Scientist: The target is a DUF4911 domain-containing protein from Negativicutes, possibly just one domain of it: MNEIIKLKISPKNINFFNRIMEGYEYLGVVTTLDKNAGILIISTTKDFYEDVLGIVENMPIPVIRIKSS

The starting minibinder is: MRRSRGGESEEERRERARLKRELRWMRKLMPLAREYFIEEGFELRKALAEAESEEEKEEALRKMKEFQEDVFEIYRHFFRKYREVLRELRELS

Predicted complex (target, then binder):
Amino acid sequence: MNEIIKLKISPKNINFFNRIMEGYEYLGVVTTLDKNAGILIISTTKDFYEDVLGIVENMPIPVIRIKSS
Amino acid sequence: MRRSRGGESEEERRERARLKRELRWMRKLMPLAREYFIEEGFELRKALAEAESEEEKEEALRKMKEFQEDVFEIYRHFFRKYREVLRELRELS
Repeated sequence: MNEIIKLKISPKNINFFNRIMEGYEYLGVVTTLDKNAGILIISTTKDFYEDVLGIVENMPIPVIRIKSS
Repeated sequence: MRRSRGGESEEERRERARLKRELRWMRKLMPLAREYFIEEGFELRKALAEAESEEEKEEALRKMKEFQEDVFEIYRHFFRKYREVLRELRELS
């Protein structure tokens, strides 16, 4: 996997976010970088990158996409 | 508005495909969210049942109220977005 999407969400929503993303089994891997700050990444592929963005952009919780590094 | 039948622009075709993918993802999202709400609700009720002090009971009840409000807000945002995507897709056809 060589595509990374970095996100910030409220820490209270991390479990919800992880559970939703697990339901889309083929998209990639979610890693929590800092659970107190709500910083997550999604590791995915070129083939699924657009799909992952569509799901994230349509999440029914506030999600802020942040630039890597 | 009138469109020629084989003449949908490449931009319109990409937008239609994007909106259809968004609908497909959103239709799967609600059952997943419902399962999460049932499980989280169970964990909150368990915490209340296991609370021993009045302080623990009050905290458990407060978390349950906050959770109910969060669930309501999530449903509201989801359906607003879902209807918007449907409207946009209809406008392209």

Colleague: All structures and binding outcomes here are predictions from modelled interfaces, not measurements.

Scientist: What does Y36S do? In the binder's first helix, Y36 lies against the target's N15, F16 and R19.

Colleague: It brings a large predicted loss, and the binder can no longer be placed reliably. Serine is too small to cover the surface the ring does, so Y36 is probably an anchor.

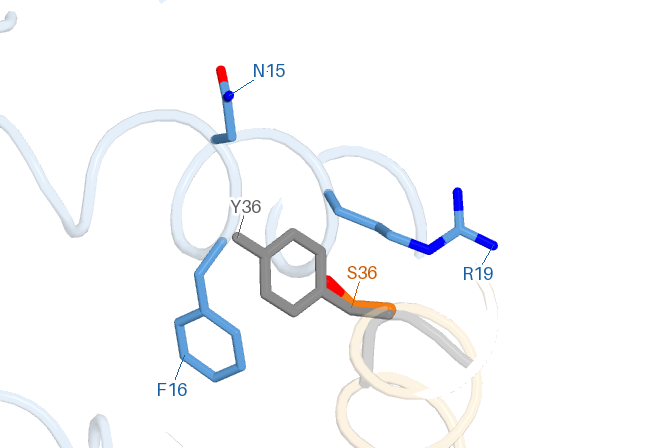
The binder's Y36S beside target N15, F16 and R19, with the old side chain gray, the new one orange and target residues blue. Dashes in these pictures mark polar contacts in a single prediction; only those that persist from model to model count as bonds in the text.

Scientist: What about L29A, with I74Q and V85A in the second helix? L29 touches target I20 and P60, and its backbone hydrogen-bonds to target Y24. I74 meets target F16, P60 and I61, while V85 has no consistent partner.

Colleague: Again the predicted loss is large, with no dependable binding arrangement. Shrinking L29 and making I74 polar plausibly weakens a shared hydrophobic patch, though the swaps can't be judged separately.

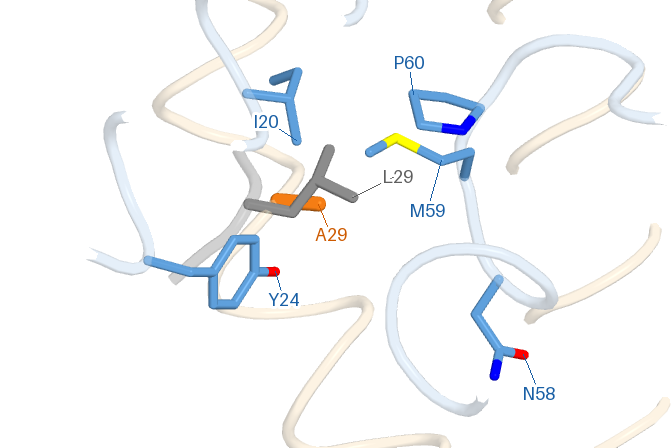
L29A near target I20, Y24, N58, M59 and P60.

Scientist: And R21M, R24W and E39D, all in the first helix? R21 grazes target D51, R24 has no regular contact, and E39 forms a salt bridge with target R19.

Colleague: That variant suffers a large predicted loss, leaving its placement uncertain. Aspartate keeps the charge but may be too short to reach R19. Replacing two arginines with hydrophobic residues could also matter.

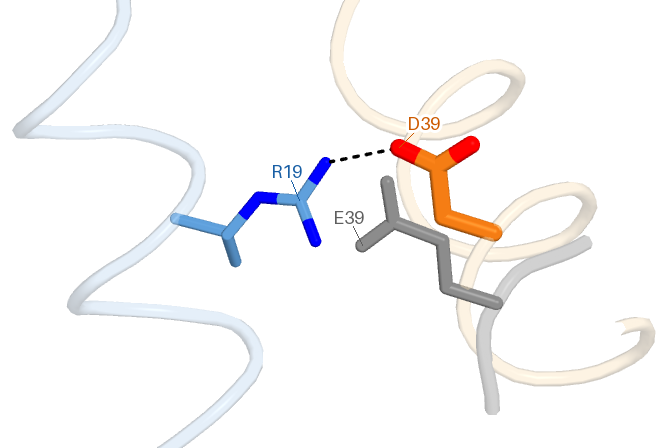
E39D beside target R19.

Scientist: Suppose we combine W25I, L32A and F78A. W25 rests against target D51 and I55, with a backbone hydrogen bond to target Y24. L32 covers target G23 and Y24, and F78, in the second helix, brushes target P60.

Colleague: The result is a predicted loss. I25 keeps the hydrogen bond and meets G54 and I55, A32 only skims target I20, and A78 sits against P60. The binder's E22 also loses its packing with target N58. Trimming three side chains together may remove too much surface, but no single swap can be blamed.

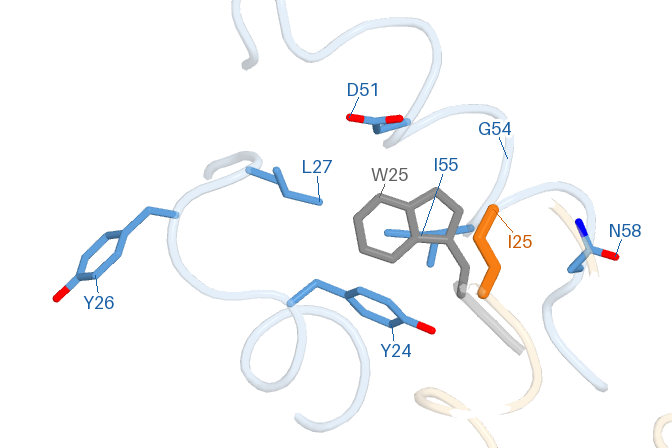
W25I among target residues including Y24, D51, G54 and I55.

Scientist: How do R24G, F37L and E39A fare? R24 lacks a steady partner, F37 leans on target F16, and E39 pairs with target R19.

Colleague: They give a large predicted loss and no trustworthy complex. Alanine can't form the salt bridge, leucine gives up an aromatic contact, and glycine can destabilize a helix. Any of these might contribute.

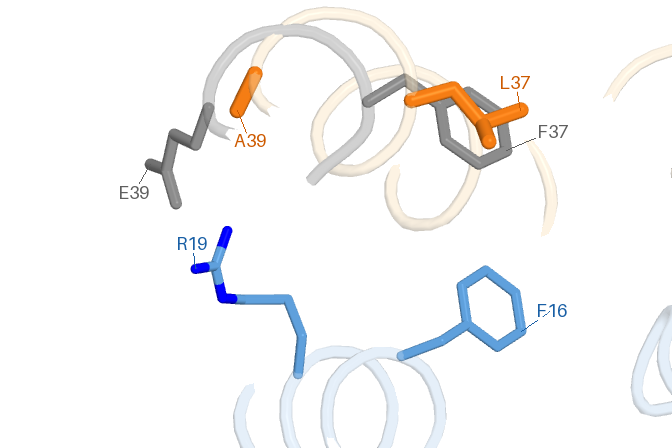
F37L and E39A beside target F16 and R19.

Scientist: Take L32F, E39R and D70T. L32 touches target G23 and Y24. E39 forms a salt bridge with target R19, as does D70, in the second helix, with target K12.

Colleague: A large loss is predicted, and the binder's position is unresolved. Both acids are gone, and the new arginine could repel R19. Charge is a plausible cause, although the bulkier F32 is not ruled out.

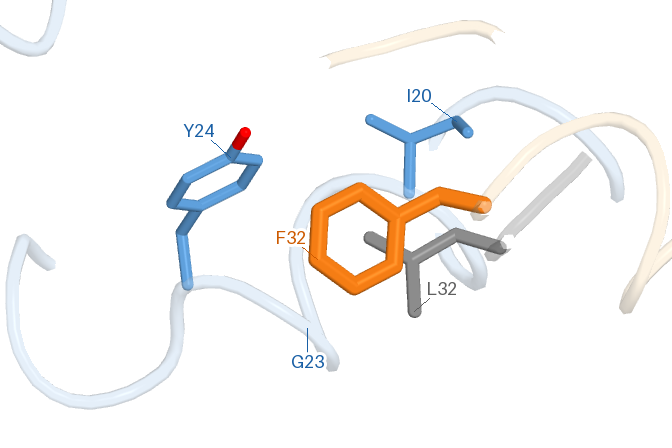
L32F near target I20, G23 and Y24.

Scientist: What if L32S alone replaces the leucine over target G23 and Y24?

Colleague: Predicted binding is essentially unchanged. S32 only grazes target I20 and Y24. The binder's W25 and K28 lose their hydrogen bonds, and K28 its contact with Y24, but W25 reaches target N58 and L29 adds target Y24 and I55. That rearrangement may compensate, so leucine seems dispensable here.

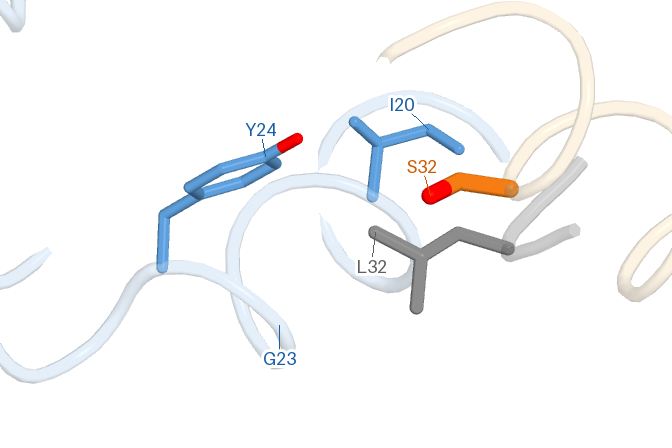
L32S near target I20, G23 and Y24.

Scientist: How about K28Y? This first-helix lysine lies along target Y24 and hydrogen-bonds to the backbone of target G23.

Colleague: That comes out as a predicted loss. Tyrosine still touches Y24, but the bond to G23 disappears, as does the one between the binder's L29 backbone and Y24. The rigid ring probably fits this spot less well than a flexible lysine.

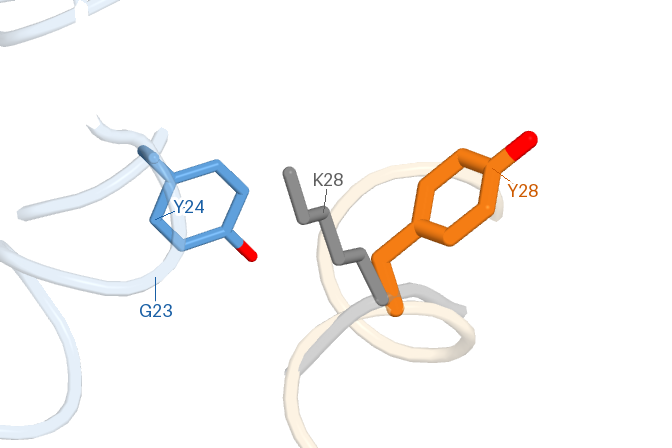
K28Y beside target G23 and Y24.

Scientist: And E39Y by itself, at the salt bridge with target R19?

Colleague: It registers a predicted loss. The ring lies against R19 but offers no negative charge. With this swap isolated, we can infer that the charge pairing is worth more than that packing.

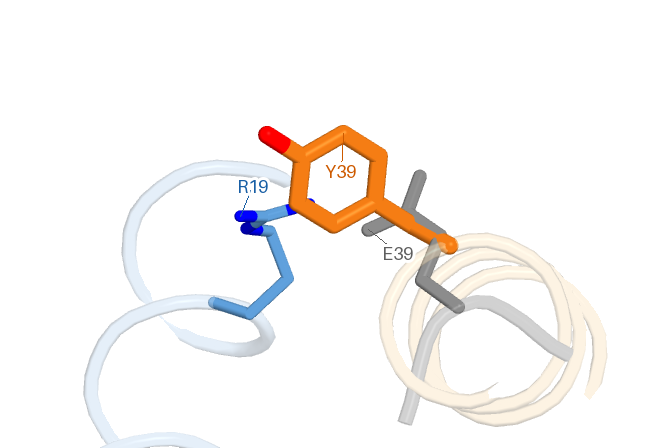
E39Y beside target R19.

Scientist: What happens with R21K, where the arginine only brushes target D51?

Colleague: There is no real predicted change. Lysine forms a salt bridge with D51, so the contacts alone don't explain the outcome. An exposed pair may earn little, because water already solvates both charges.

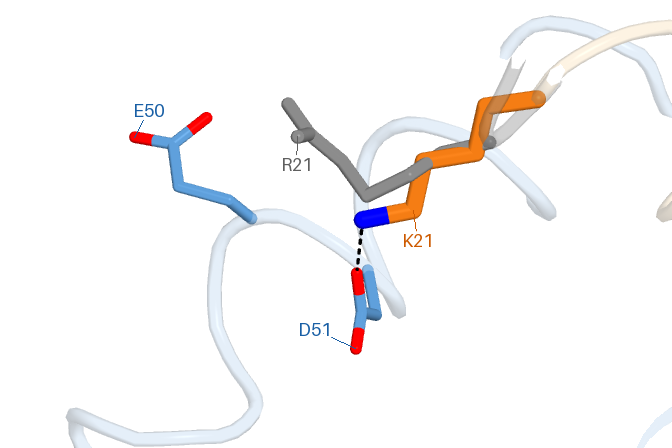
R21K near target E50 and D51.

Scientist: What about W25I on its own? The tryptophan contacts target D51 and I55, and its backbone bonds to target Y24.

Colleague: This is a predicted gain, and I25 enters the parent sequence. The backbone bond survives, and the side chain now nestles against target G54 and I55. A compact hydrophobic residue may fit better over glycine, which has no side chain. The earlier loss that included W25I therefore likely arose from L32A, F78A or the combination.

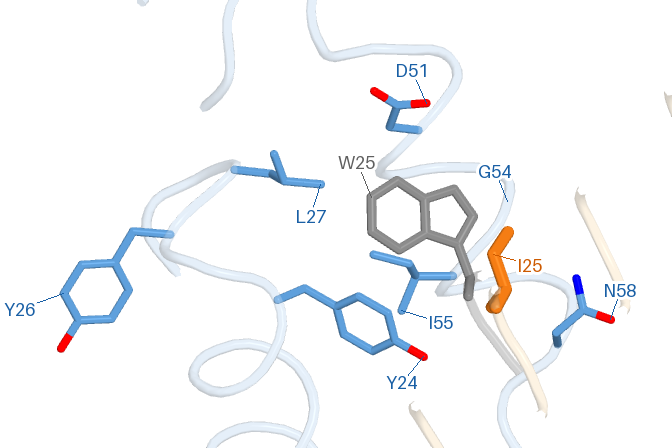
W25I on its own, near target Y24, D51, G54 and I55.

Scientist: From that parent sequence, what does E22N do? E22, in the first helix, now makes only glancing contact with target N58.

Colleague: It yields a predicted gain and is kept. N22 both rests against N58 and hydrogen-bonds to it, while the binder's I25 picks up contact with target Y24. The shorter, neutral amide probably matches the target's asparagine better, since each can donate and accept hydrogen bonds.

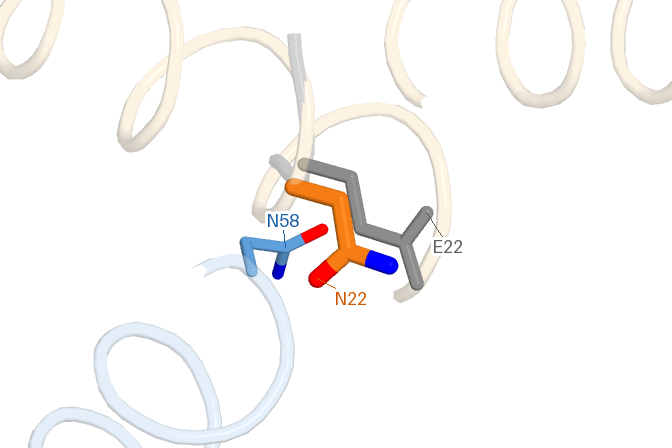
E22N beside target N58.

Scientist: And M26Q, one helical turn along? The methionine also lies against target N58.

Colleague: A predicted gain follows, so Q26 joins I25 and N22. Glutamine preserves the packing and adds a hydrogen bond to N58, and the binder's I25 trades contact with target Y24 for N58. Similar length with a polar tip seems to suit this partner.

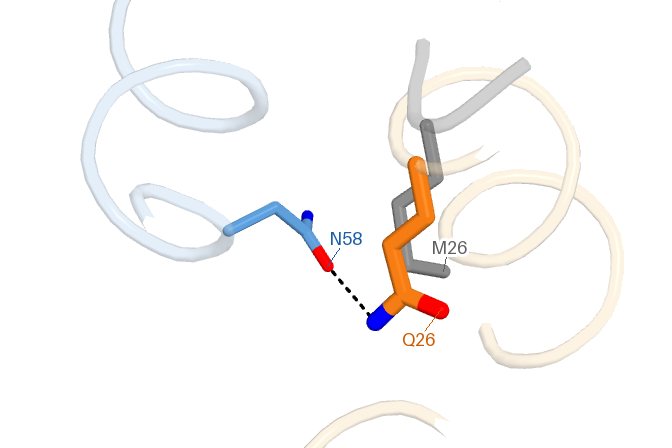
M26Q beside target N58.

Scientist: Consider N22D, L32I and I74L. N22 touches and hydrogen-bonds to target N58, L32 covers target G23 and Y24, and I74 meets target F16, P60 and I61.

Colleague: Together they cause a large predicted loss. D22 keeps the hydrogen bond but loses the packing, and L74 retains only P60. I32 spreads to target R19 and I20, while a salt bridge between the binder's R21 and target D51 vanishes. Losing F16 and I61 is one plausible cause, though these modest swaps aren't separated.

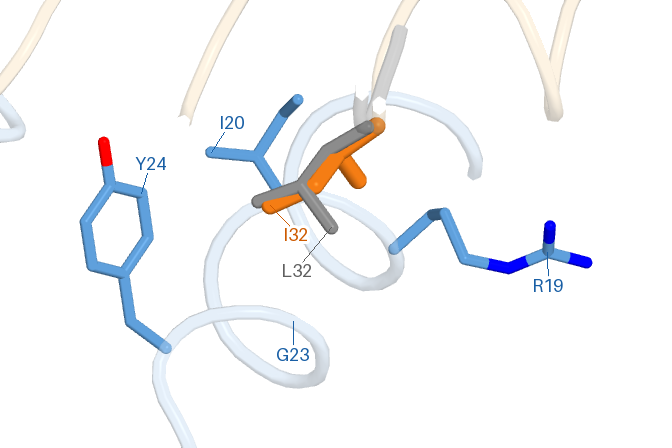
L32I near target R19, I20, G23 and Y24.

Scientist: What about H77Y in the second helix, where histidine rests on target P60?

Colleague: The prediction stays about level, and the parent sequence keeps H77. Tyrosine extends across target P60, I61 and P62, but the wider contact brings no evident benefit, and the contacts don't reveal why.

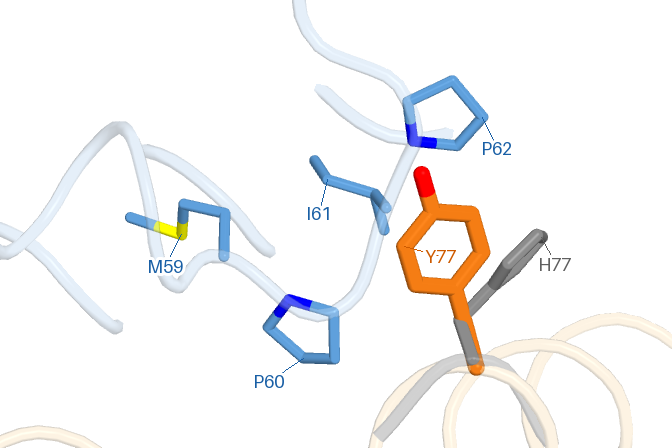
H77Y beside target M59, P60, I61 and P62.

Scientist: And D70N, F78A and K81L, all in the second helix? D70 touches target K12 and forms a salt bridge with it, and F78 skims target P60. K81 contacts target N58 and M59 and hydrogen-bonds to the backbone of target E57.

Colleague: The variant makes a predicted gain, and all three swaps are kept. N70 stays against K12 and hydrogen-bonds to target N13, A78 sits against P60, and L81 touches N58. The binder's L29 adds target M59, and its H77 adds target I61 and P62. Removing bulk may let the helix settle closer to that loop, but the credit belongs to the set.

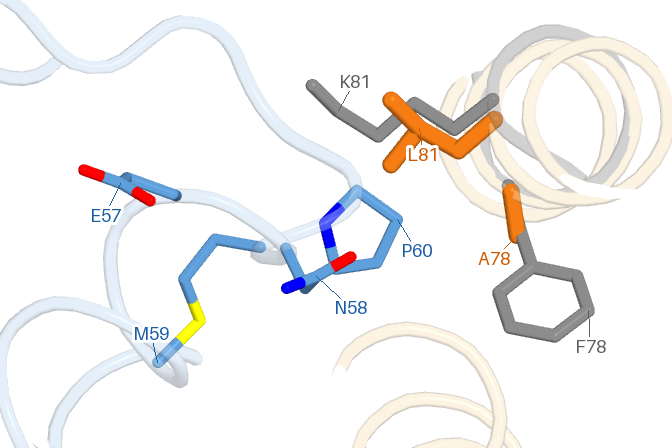
K81L and F78A near target E57, N58, M59 and P60.

Scientist: Which design is best overall?

Colleague: That one, carrying E22N, W25I, M26Q, D70N, F78A and K81L. It shows a large predicted gain over the start, with a confidently modelled interface: MRRSRGGESEEERRERARLKRNLRIQRKLMPLAREYFIEEGFELRKALAEAESEEEKEEALRKMKEFQENVFEIYRHAFRLYREVLRELRELS

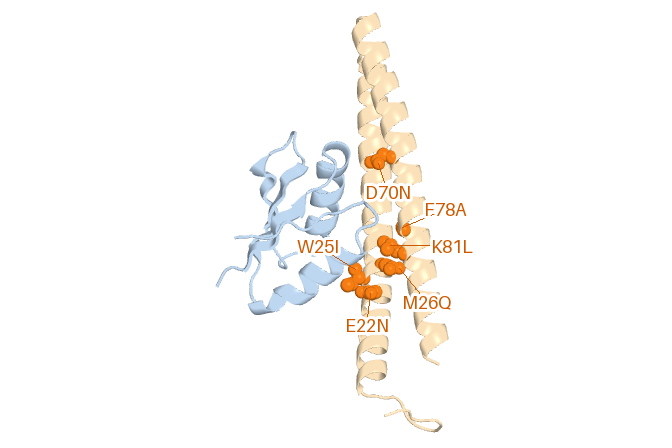
The whole final complex, with the target pale blue, the binder pale orange and side chains that differ from the start as orange spheres.

Scientist: So what does this target want from a binder?

Colleague: The predictions favor hydrophobic cover for the target's F16, I20 and the loop around P60. The binder supplies it through L29, A33, Y36, F37 and I74, with H77 and A78 against the loop. Y36 has the clearest support, since L29, F37 and I74 change only alongside other swaps.

They also favor a compact isoleucine at binder position 25 over target G54 and I55, and neutral amides at 22 and 26 to hydrogen-bond with target N58. Glutamate at 39 suits target R19, and lysine at 28 suits target Y24. Binder N70, A78 and L81 are favored as a group, and with them the binder's E73 pairs with target K12.

What to avoid, by these predictions, is shrinking Y36 to serine, putting tyrosine at 28 or 39, and probably disturbing I74. Binder positions 21, 32 and 77 each tolerate a single swap without benefit, so an extra contact does not by itself mean stronger predicted binding.